# Side-chain replacements in a nanobody directed at 7,8-dihydroneopterin aldolase

A protein surface that mixes apolar side chains, charged groups and exposed backbone poses a chemical problem: a binder must cover the greasy parts while compensating any polar group that it takes out of water. The site studied here, formed mainly by strands and loops of 7,8-dihydroneopterin aldolase from Gammaproteobacteria, was such a surface. The binder was a nanobody of 124 residues. All structures and outcomes below reflect a computed view of the interface, and none was measured in a laboratory.

Target sequence: MLDIVSVKGLKVSTTIGILDWEKEILQPLVIDLDMYHSCQEAAVTGNIYDALDYAAVSESVRTLLQGSAWGLIETVAEDVAKHIMERFNVRGMTICVKKPTAVAEAEYVSVTITRGVVSA

Starting nanobody: QVQLQESGGGLVQAGDSLRLSCAASGRTFSIKNMGWFRQAPGKEREFVAGIFWRWGFTHYADFVKGRFTISRDNVKNTVYLQMNSLKPEDTAVYYCAAARRNSPNYREEDFDYWGQGTQVTVSS

Predicted complex (target, then binder):
């Protein structure tokens, strides 16, 4: 059973949406990450190199999202999950990408995906 | 209904600062965005700064970048516009506005509630 390292409420402004006017502005995304990882080695050794560097993960996600214009939040979710799993050797994770501006009357619309090795 | 009341306008010299306030009352739970617009004589009303109520994201028109700061007080249902390094071209009536819906591009027609405006005059 893997432990979970979470980053909740990660705020990123980027170009997101398929409509012409959306391509001209920045809109907010709010991202929740649950990364399945063993925390025991770092807890026992006290060695920071045995721990998942959630600050580095967060910065990497922000850089990824701000380096492109995005259409669908489904694509953001897939690409961010792939990026994290490959770059940080995360075996499995869940990501929720929230777009507060997608439906004017709603607080947000979101996509949640799970990829890789997770426990049932 | 939501009522908006601006305050803090006045006459200042170029380089001075002013802080505008906008107090919201009534059915304030319905507000998703708040913002400031301004209108100079003979010109169309234009967006200045906006804030998403729940999430706190802020947006600024290009012309005020770095000089103005929007903020809010959730307890008082009040938004503020701190205006620094004022220039004569900032002279306008400043309007507080609120939207019941998210308004990502801050179009004037997306805002449901408007204050009466407060005059800001910047002399050289």
């Amino acid at each position: 059973m893997l432990d979970i390292v979470s980053v909740k409420g990660l705020k990123v402004s980027t170009t997101i949406g398929i409509l012409d006017w959306e391509k001209e502005i920045l809109q907010p995304l709010v991202i929740d990450l649950d990364m399945y990882h063993s925390c025991q080695e770092a807890a026992v050794t006290g060695n920071i190199y045995d721990a998942l560097d959630y600050a580095a993960v967060s910065e990497s996600v922000r850089t990824l999202l701000q380096g492109s214009a995005w259409g669908l939040i489904e694509t953001v979710a897939e690409d961010v999950a792939k990026h994290i799993m490959e770059r940080f050797n995360v075996r499995g994770m869940t990501i929720c990408v929230k777009k507060p501006t997608a439906v004017a009357e709603a607080e947000y619309v979101s996509v949640t995906i799970t990829r890789g090795v997770v426990s049932a | 209904q939501v009522q908006l009341q601006e305050s803090g306008g006045g006459l200042v010299q170029a380089g001075d600062s002013l802080r505008l306030s906008c107090a919201a009352s009534g059915r304030t739970f319905s507000i998703k965005n708040m913002g400031w617009f301004r209108q100079a004589p003979g010109k169309e009303r234009e967006f200045v700064a906006g804030i998403f109520w729940r999430w706190g994201f802020t947006h600024y028109a290009d012309f005020v970048k770095g000089r103005f700061t929007i903020s809010r007080d959730n307890v008082k249902n009040t938004v503020y516009l701190q205006m620094n390094s004022l220039k004569p071209e900032d002279t306008a009536v400043y309007y507080c506005a609120a939207a019941r819906r998210n308004s990502p591009n801050y179009r004037e027609e997306d805002f449901d509630y408007w204050g009466q405006g407060t005059q800001v005059t910047v002399s050289s």

Residues were numbered sequentially along each chain, without an antibody numbering scheme. All replacements were made in the binder. Each variant was built on, and compared with, the best design so far, termed the incumbent.

In the starting model, the binder's CDR2 loop lay against the target's strands, from K11 to V30, and reached Y108. CDR3 met the target loop running from P100 to E107, together with the helical residue W21.

## 1. W55V + R101L

Under W55V + R101L, the interface was predicted to become weaker. In CDR2, W55 had covered the target's V30, P100 and Y108 and formed a backbone hydrogen bond with target K11. In CDR3, R101 had rested against target A104 and E105. The variant could not be placed reliably, so its contacts were unknown. Valine offers far less surface than an indole ring, which may have mattered, but the two replacements were not separated. The starting design remained the incumbent.

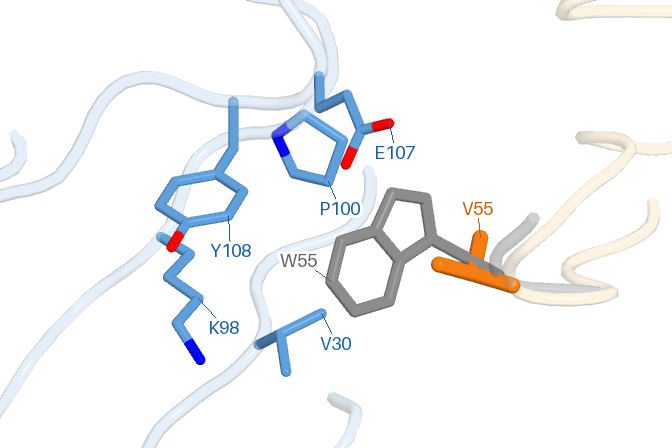
W55V laid onto the earlier design's pose near target V30, P100 and Y108, with the old side chain gray, the new one orange and target residues blue. Each close-up shows one of several predicted models, with close polar atoms joined by dashes; a bond that most other predictions lack is treated as absent in the text.

## 2. F57Y + R101Y

With F57Y + R101Y present, the binder's modelled hold on the target loosened. F57, in CDR2, had lain against target P28, V30 and K11, whose long side chain is apolar for most of its length. The pair added a hydroxyl to that ring and exchanged the flexible cation beside target E105 for a bulky aromatic group. No dependable pose emerged to show which change was responsible, and neither was kept.

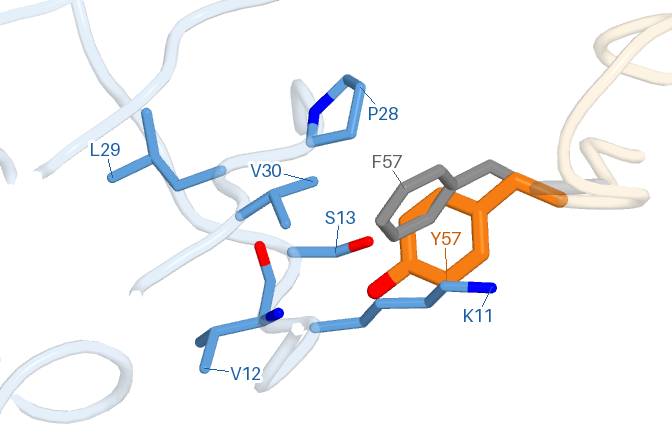
F57Y laid onto the earlier design's pose beside target K11, P28 and V30.

## 3. F57I + N102D

In silico, F57I + N102D lowered the expected affinity for the target. The binder's N102, in CDR3, had hydrogen-bonded to the backbone of target P100, A104 and A106 and touched T101. Aspartate lacks the side-chain hydrogen-bond donor of asparagine and would bring negative charge toward an already acidic loop. Isoleucine kept position 57 apolar but gave up the flat ring. Either could have contributed, and the uncertain pose did not distinguish them. The pair was discarded.

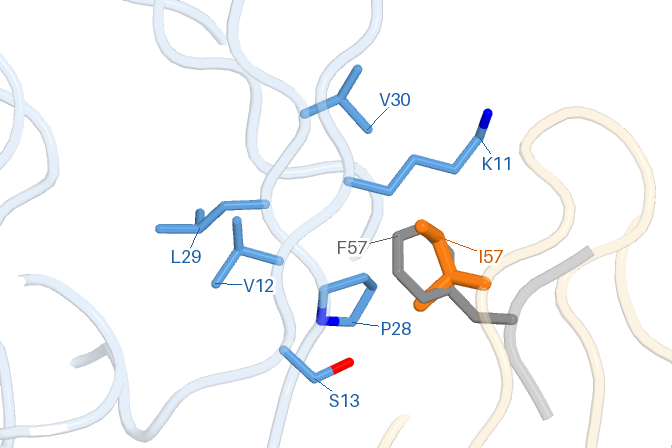
F57I beside target K11, P28 and V30.

## 4. F57Y

According to the structural model, F57Y alone decreased binding to the target. The contacts of the original ring with target K11, P28 and V30 gave way to an unresolved pose. Because tyrosine differs from phenylalanine only by a hydroxyl, the result suggested that this patch had little room, or no partner, for a polar tip. This replacement could by itself have accounted for the loss in variant 2. F57 was retained.

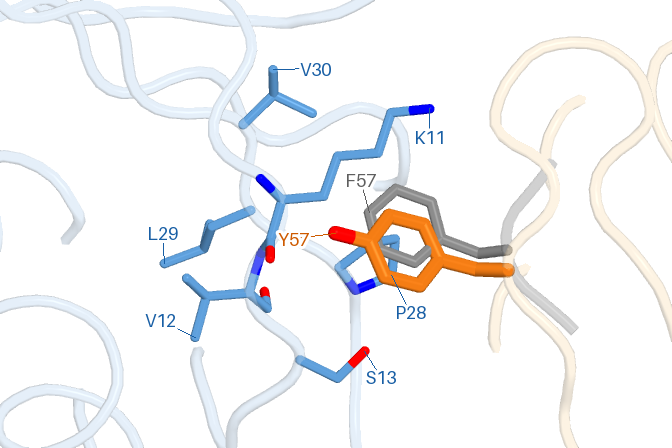
F57Y among target K11, V12, S13, P28, L29 and V30.

## 5. F57R

Under F57R, the computed interface became weaker. The variant again lacked a trustworthy placement. Arginine put a flexible, charged group where a rigid ring had met target P28 and V30, and it may also have been repelled by target K11. The starting design was still the incumbent.

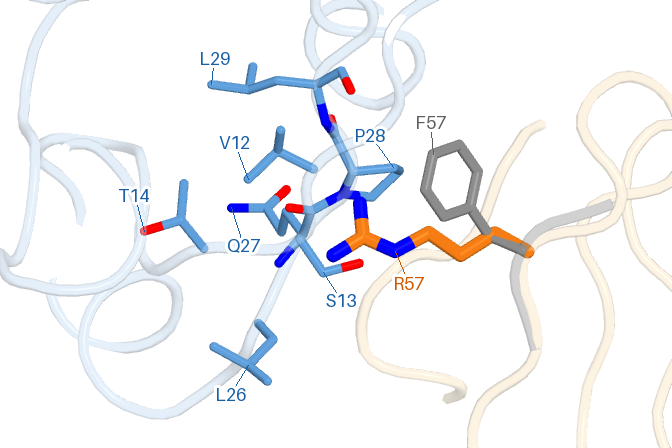
F57R laid onto the earlier design's pose near target S13, Q27 and P28.

## 6. R101I

With R101I in place, the binder's predicted hold on the target tightened. Arginine had touched target A104 and E105, though without a salt bridge, whereas isoleucine touched only A104. The neighbouring binder residue N102 gained contact with target P100 and a hydrogen bond to the backbone of target E107. The benefit may therefore have come from how CDR3 settled against the target loop, more than from the isoleucine's own contact. R101I was carried forward.

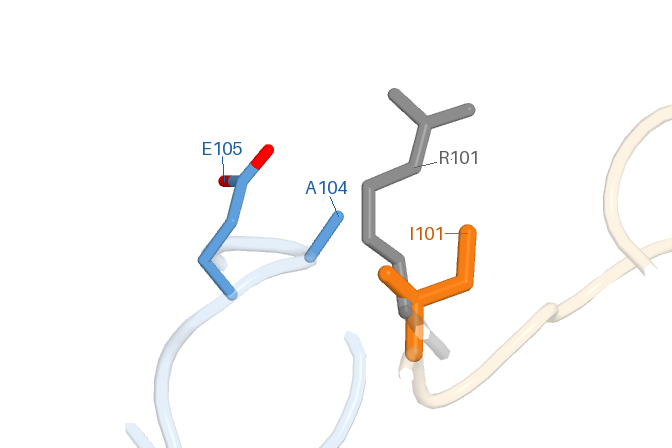
R101I next to target A104 and E105.

## 7. H59K + P104E

In silico, H59K + P104E sharply lowered the expected affinity. In the incumbent, H59 of CDR2 had hydrogen-bonded to the backbone of target L26, and P104 of CDR3 had nestled against target W21, Q27 and T101. The variant had no credible pose. A carboxylate beside the target's tryptophan could be costly to desolvate, and lysine might not reproduce the histidine's hydrogen bond, but the individual effects were unknown. Both replacements were dropped.

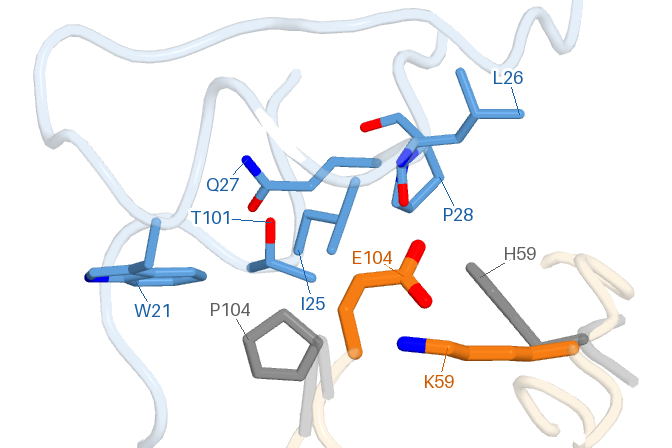
P104E and H59K with target W21, I25, L26, Q27, P28 and T101.

## 8. Y106F

According to the structural model, Y106F increased binding to the target. Neither tyrosine nor phenylalanine at this CDR3 position made a lasting contact with the target. The only gain was a hydrogen bond from binder N102 to the backbone of target A106, a bond also seen in the starting design. Removing the hydroxyl may have shifted CDR3 indirectly, although the contacts did not establish a mechanism. Y106F joined R101I in the incumbent.

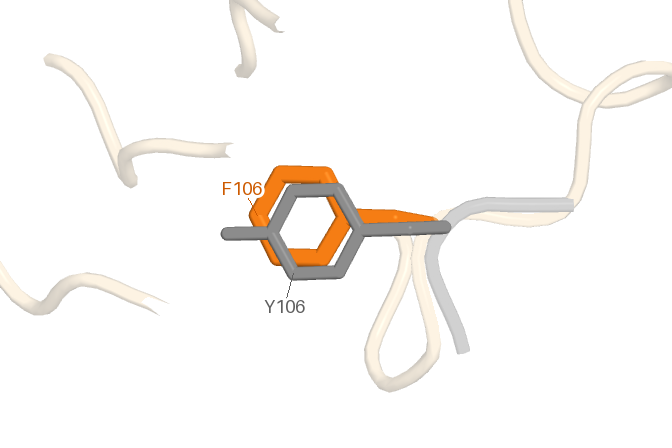
Y106F, with no target residue close enough to be drawn.

## 9. F57H

Under F57H, the interface was predicted to become much weaker. In the incumbent, F57 had contacted target V12 as well as K11, P28 and V30, while the histidine variant could not be positioned with any certainty. Imidazole is aromatic, but smaller and more polar than a phenyl ring. Together with the tyrosine and arginine results, this suggested that the patch favored a wholly apolar ring. F57 was kept.

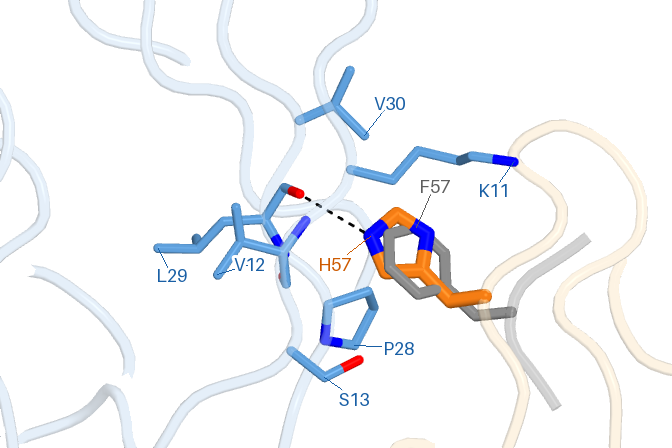
F57H beside target K11, V12, P28 and V30.

## 10. F52R + P104A

With F52R + P104A present, the binder's modelled hold on the target stayed about the same. In CDR2, F52 had touched target P28 and T101, and arginine kept only P28. Alanine at binder position 104 still met target W21 and Q27 but lost T101. Binder N102 also lost its contacts with target P100 and T101, including the hydrogen bond to the P100 backbone. The contacts did not explain why these losses cost so little, though they hinted that this stretch of the target loop was partly dispensable. The incumbent was unchanged.

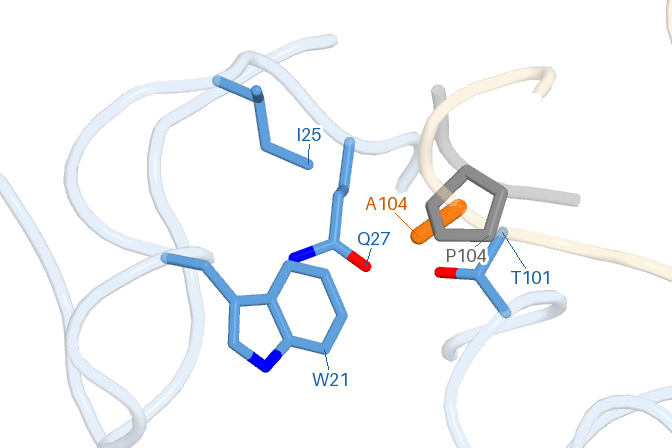
P104A near target W21, Q27 and T101.

## 11. P104A + N105K

In silico, P104A + N105K raised the expected affinity for the target. This time the alanine preserved the proline's contacts with target W21, Q27 and T101. Binder N105 had only grazed target I25, whereas lysine lay against target W21, and binder I101 gained contact with target E105. Lysine can rest its methylene groups on an indole while keeping its charge solvated or near the ring face, which plausibly helped. Neither replacement was tested alone, so the gain belonged to the pair, and both were carried forward.

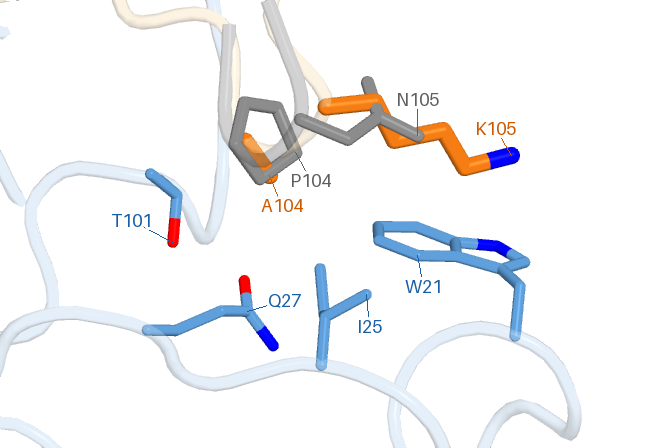
P104A and N105K with target W21, I25, Q27 and T101.

## 12. R54G

According to the structural model, R54G decreased binding to the target. R54, in CDR2, had formed a salt bridge with target E107, and glycine made no persistent contact. Binder I101 also lost its contact with target E105. Removal of the charge pair was the simplest explanation, although the added backbone flexibility of glycine may have contributed. R54 was retained.

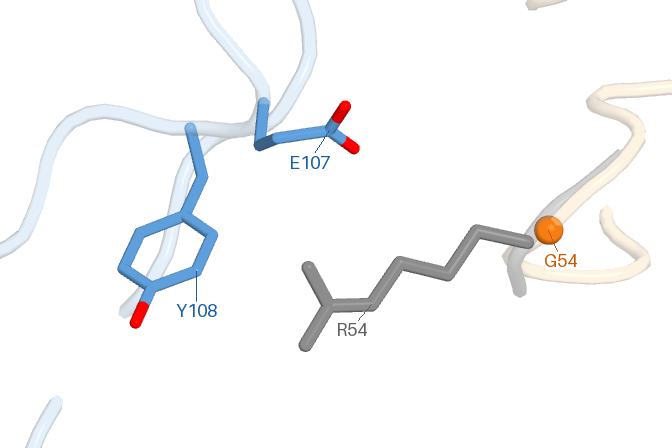
R54G near target E107 and Y108.

## 13. R54N + K105L

Under R54N + K105L, the computed interface became weaker. Asparagine exchanged the salt bridge to target E107 for a hydrogen bond. Leucine kept the contact with target W21 and added one with I25. Elsewhere, binder K32 in CDR1 lost contact with target E107, as did binder I101 with target E105. The result agreed with variant 12 in suggesting that E107 favored a cationic partner, but a cost from removing the lysine could not be excluded. Neither replacement was kept.

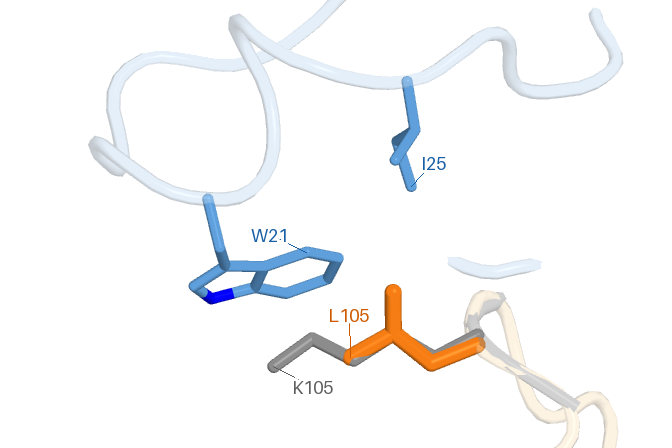
K105L beside target W21 and I25.

## 14. F52R + I101R

With F52R + I101R in place, the binder's predicted hold on the target tightened. The restored R101 touched target A104 and E105, as isoleucine had, and now also formed a salt bridge with E105. R52 met target P28 but lacked the phenylalanine's contact with T101. Binder N102 gained contact with target A104 while losing its contact and hydrogen bond with target P100, and binder K32 lost a close contact with target E107.

The new salt bridge was a plausible source of the gain, though it was not isolated from F52R. Arginine at 101 had lacked this bridge in the starting design, where isoleucine was preferred, so its value apparently depended on the surrounding residues. Both replacements entered the incumbent.

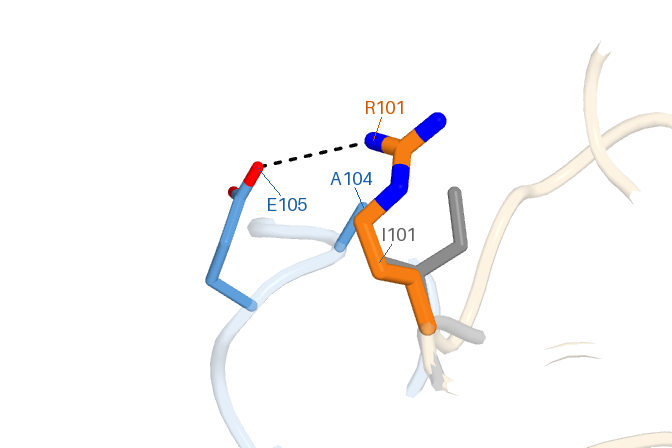
I101R next to target A104 and E105.

## 15. N102L

In silico, N102L greatly lowered the expected affinity. The binder's N102 had rested against target A104, shared a backbone-to-backbone hydrogen bond with it, and hydrogen-bonded to the backbone of target A106. The leucine variant yielded no reliable pose. Leucine is of similar size but has no polar side-chain atoms, so it probably left target backbone groups covered and unpaired. N102 was kept.

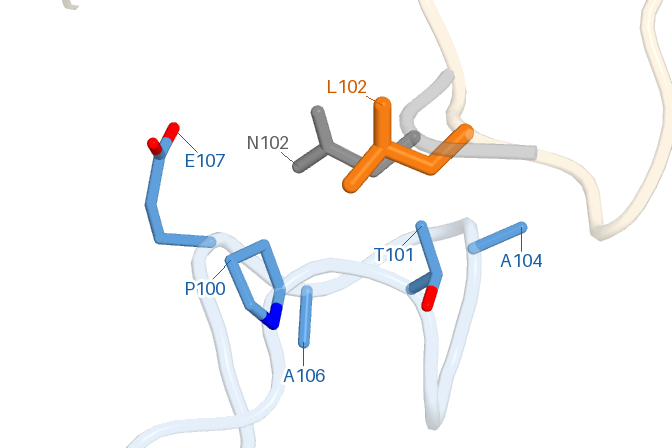
N102L laid onto the earlier design's pose near target P100, T101, A104, A106 and E107.

## 16. R100P

According to the structural model, R100P left binding essentially unaffected. Neither side chain at this CDR3 position engaged the target consistently, and the only change was that binder R101 lost its packing contact with target E105. The loop appeared to tolerate proline here without benefiting from it, and the incumbent was retained.

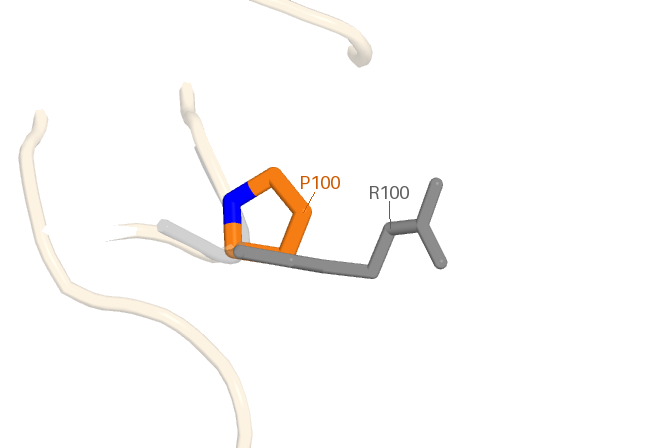
R100P, with no target residue close enough to be drawn.

## The resulting design

The best design overall was variant 14, which differed from the start by F52R + P104A + N105K + Y106F, position 101 having returned to arginine. Its predicted binding was far better than that of the starting design, although the modelled interface was only moderately certain.

Final nanobody: QVQLQESGGGLVQAGDSLRLSCAASGRTFSIKNMGWFRQAPGKEREFVAGIRWRWGFTHYADFVKGRFTISRDNVKNTVYLQMNSLKPEDTAVYYCAAARRNSAKFREEDFDYWGQGTQVTVSS

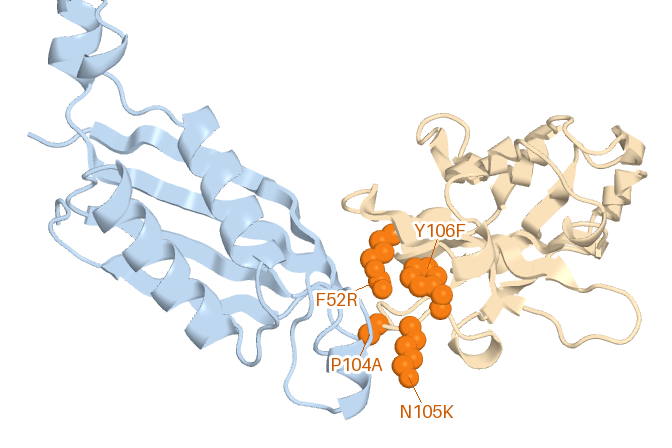
The whole final complex, with the target pale blue, the binder pale orange and the side chains that differ from the start as orange spheres.

## What the predictions favored at this site

On the target's strands, the predictions favored large aromatic side chains from CDR2. Binder F57 covered target K11, V12, P28 and V30, and tyrosine, histidine and arginine were each disfavored in its place. Binder W55 spanned target V30, P100 and Y108, although its importance was tested only alongside another replacement.

Along the target's acidic loop, they favored cations within reach of the carboxylates. In the final model, binder R54 and K32 paired with target E107, and binder R101 with target E105, the last being useful only in some contexts. The backbone of the same loop favored the neutral amide of binder N102.

Beside target W21, a small apolar residue at binder position 104 together with lysine at 105 was favored. Binder position 52 accepted phenylalanine or arginine against target P28, and phenylalanine was preferred to tyrosine at binder position 106 despite making no steady contact.

The changes to avoid, according to the predictions, were polar groups at binder position 57, loss of the positive charge at 54, and an apolar side chain at 102. Acidic residues at 102 and 104 were also suspect, but they appeared only in paired replacements.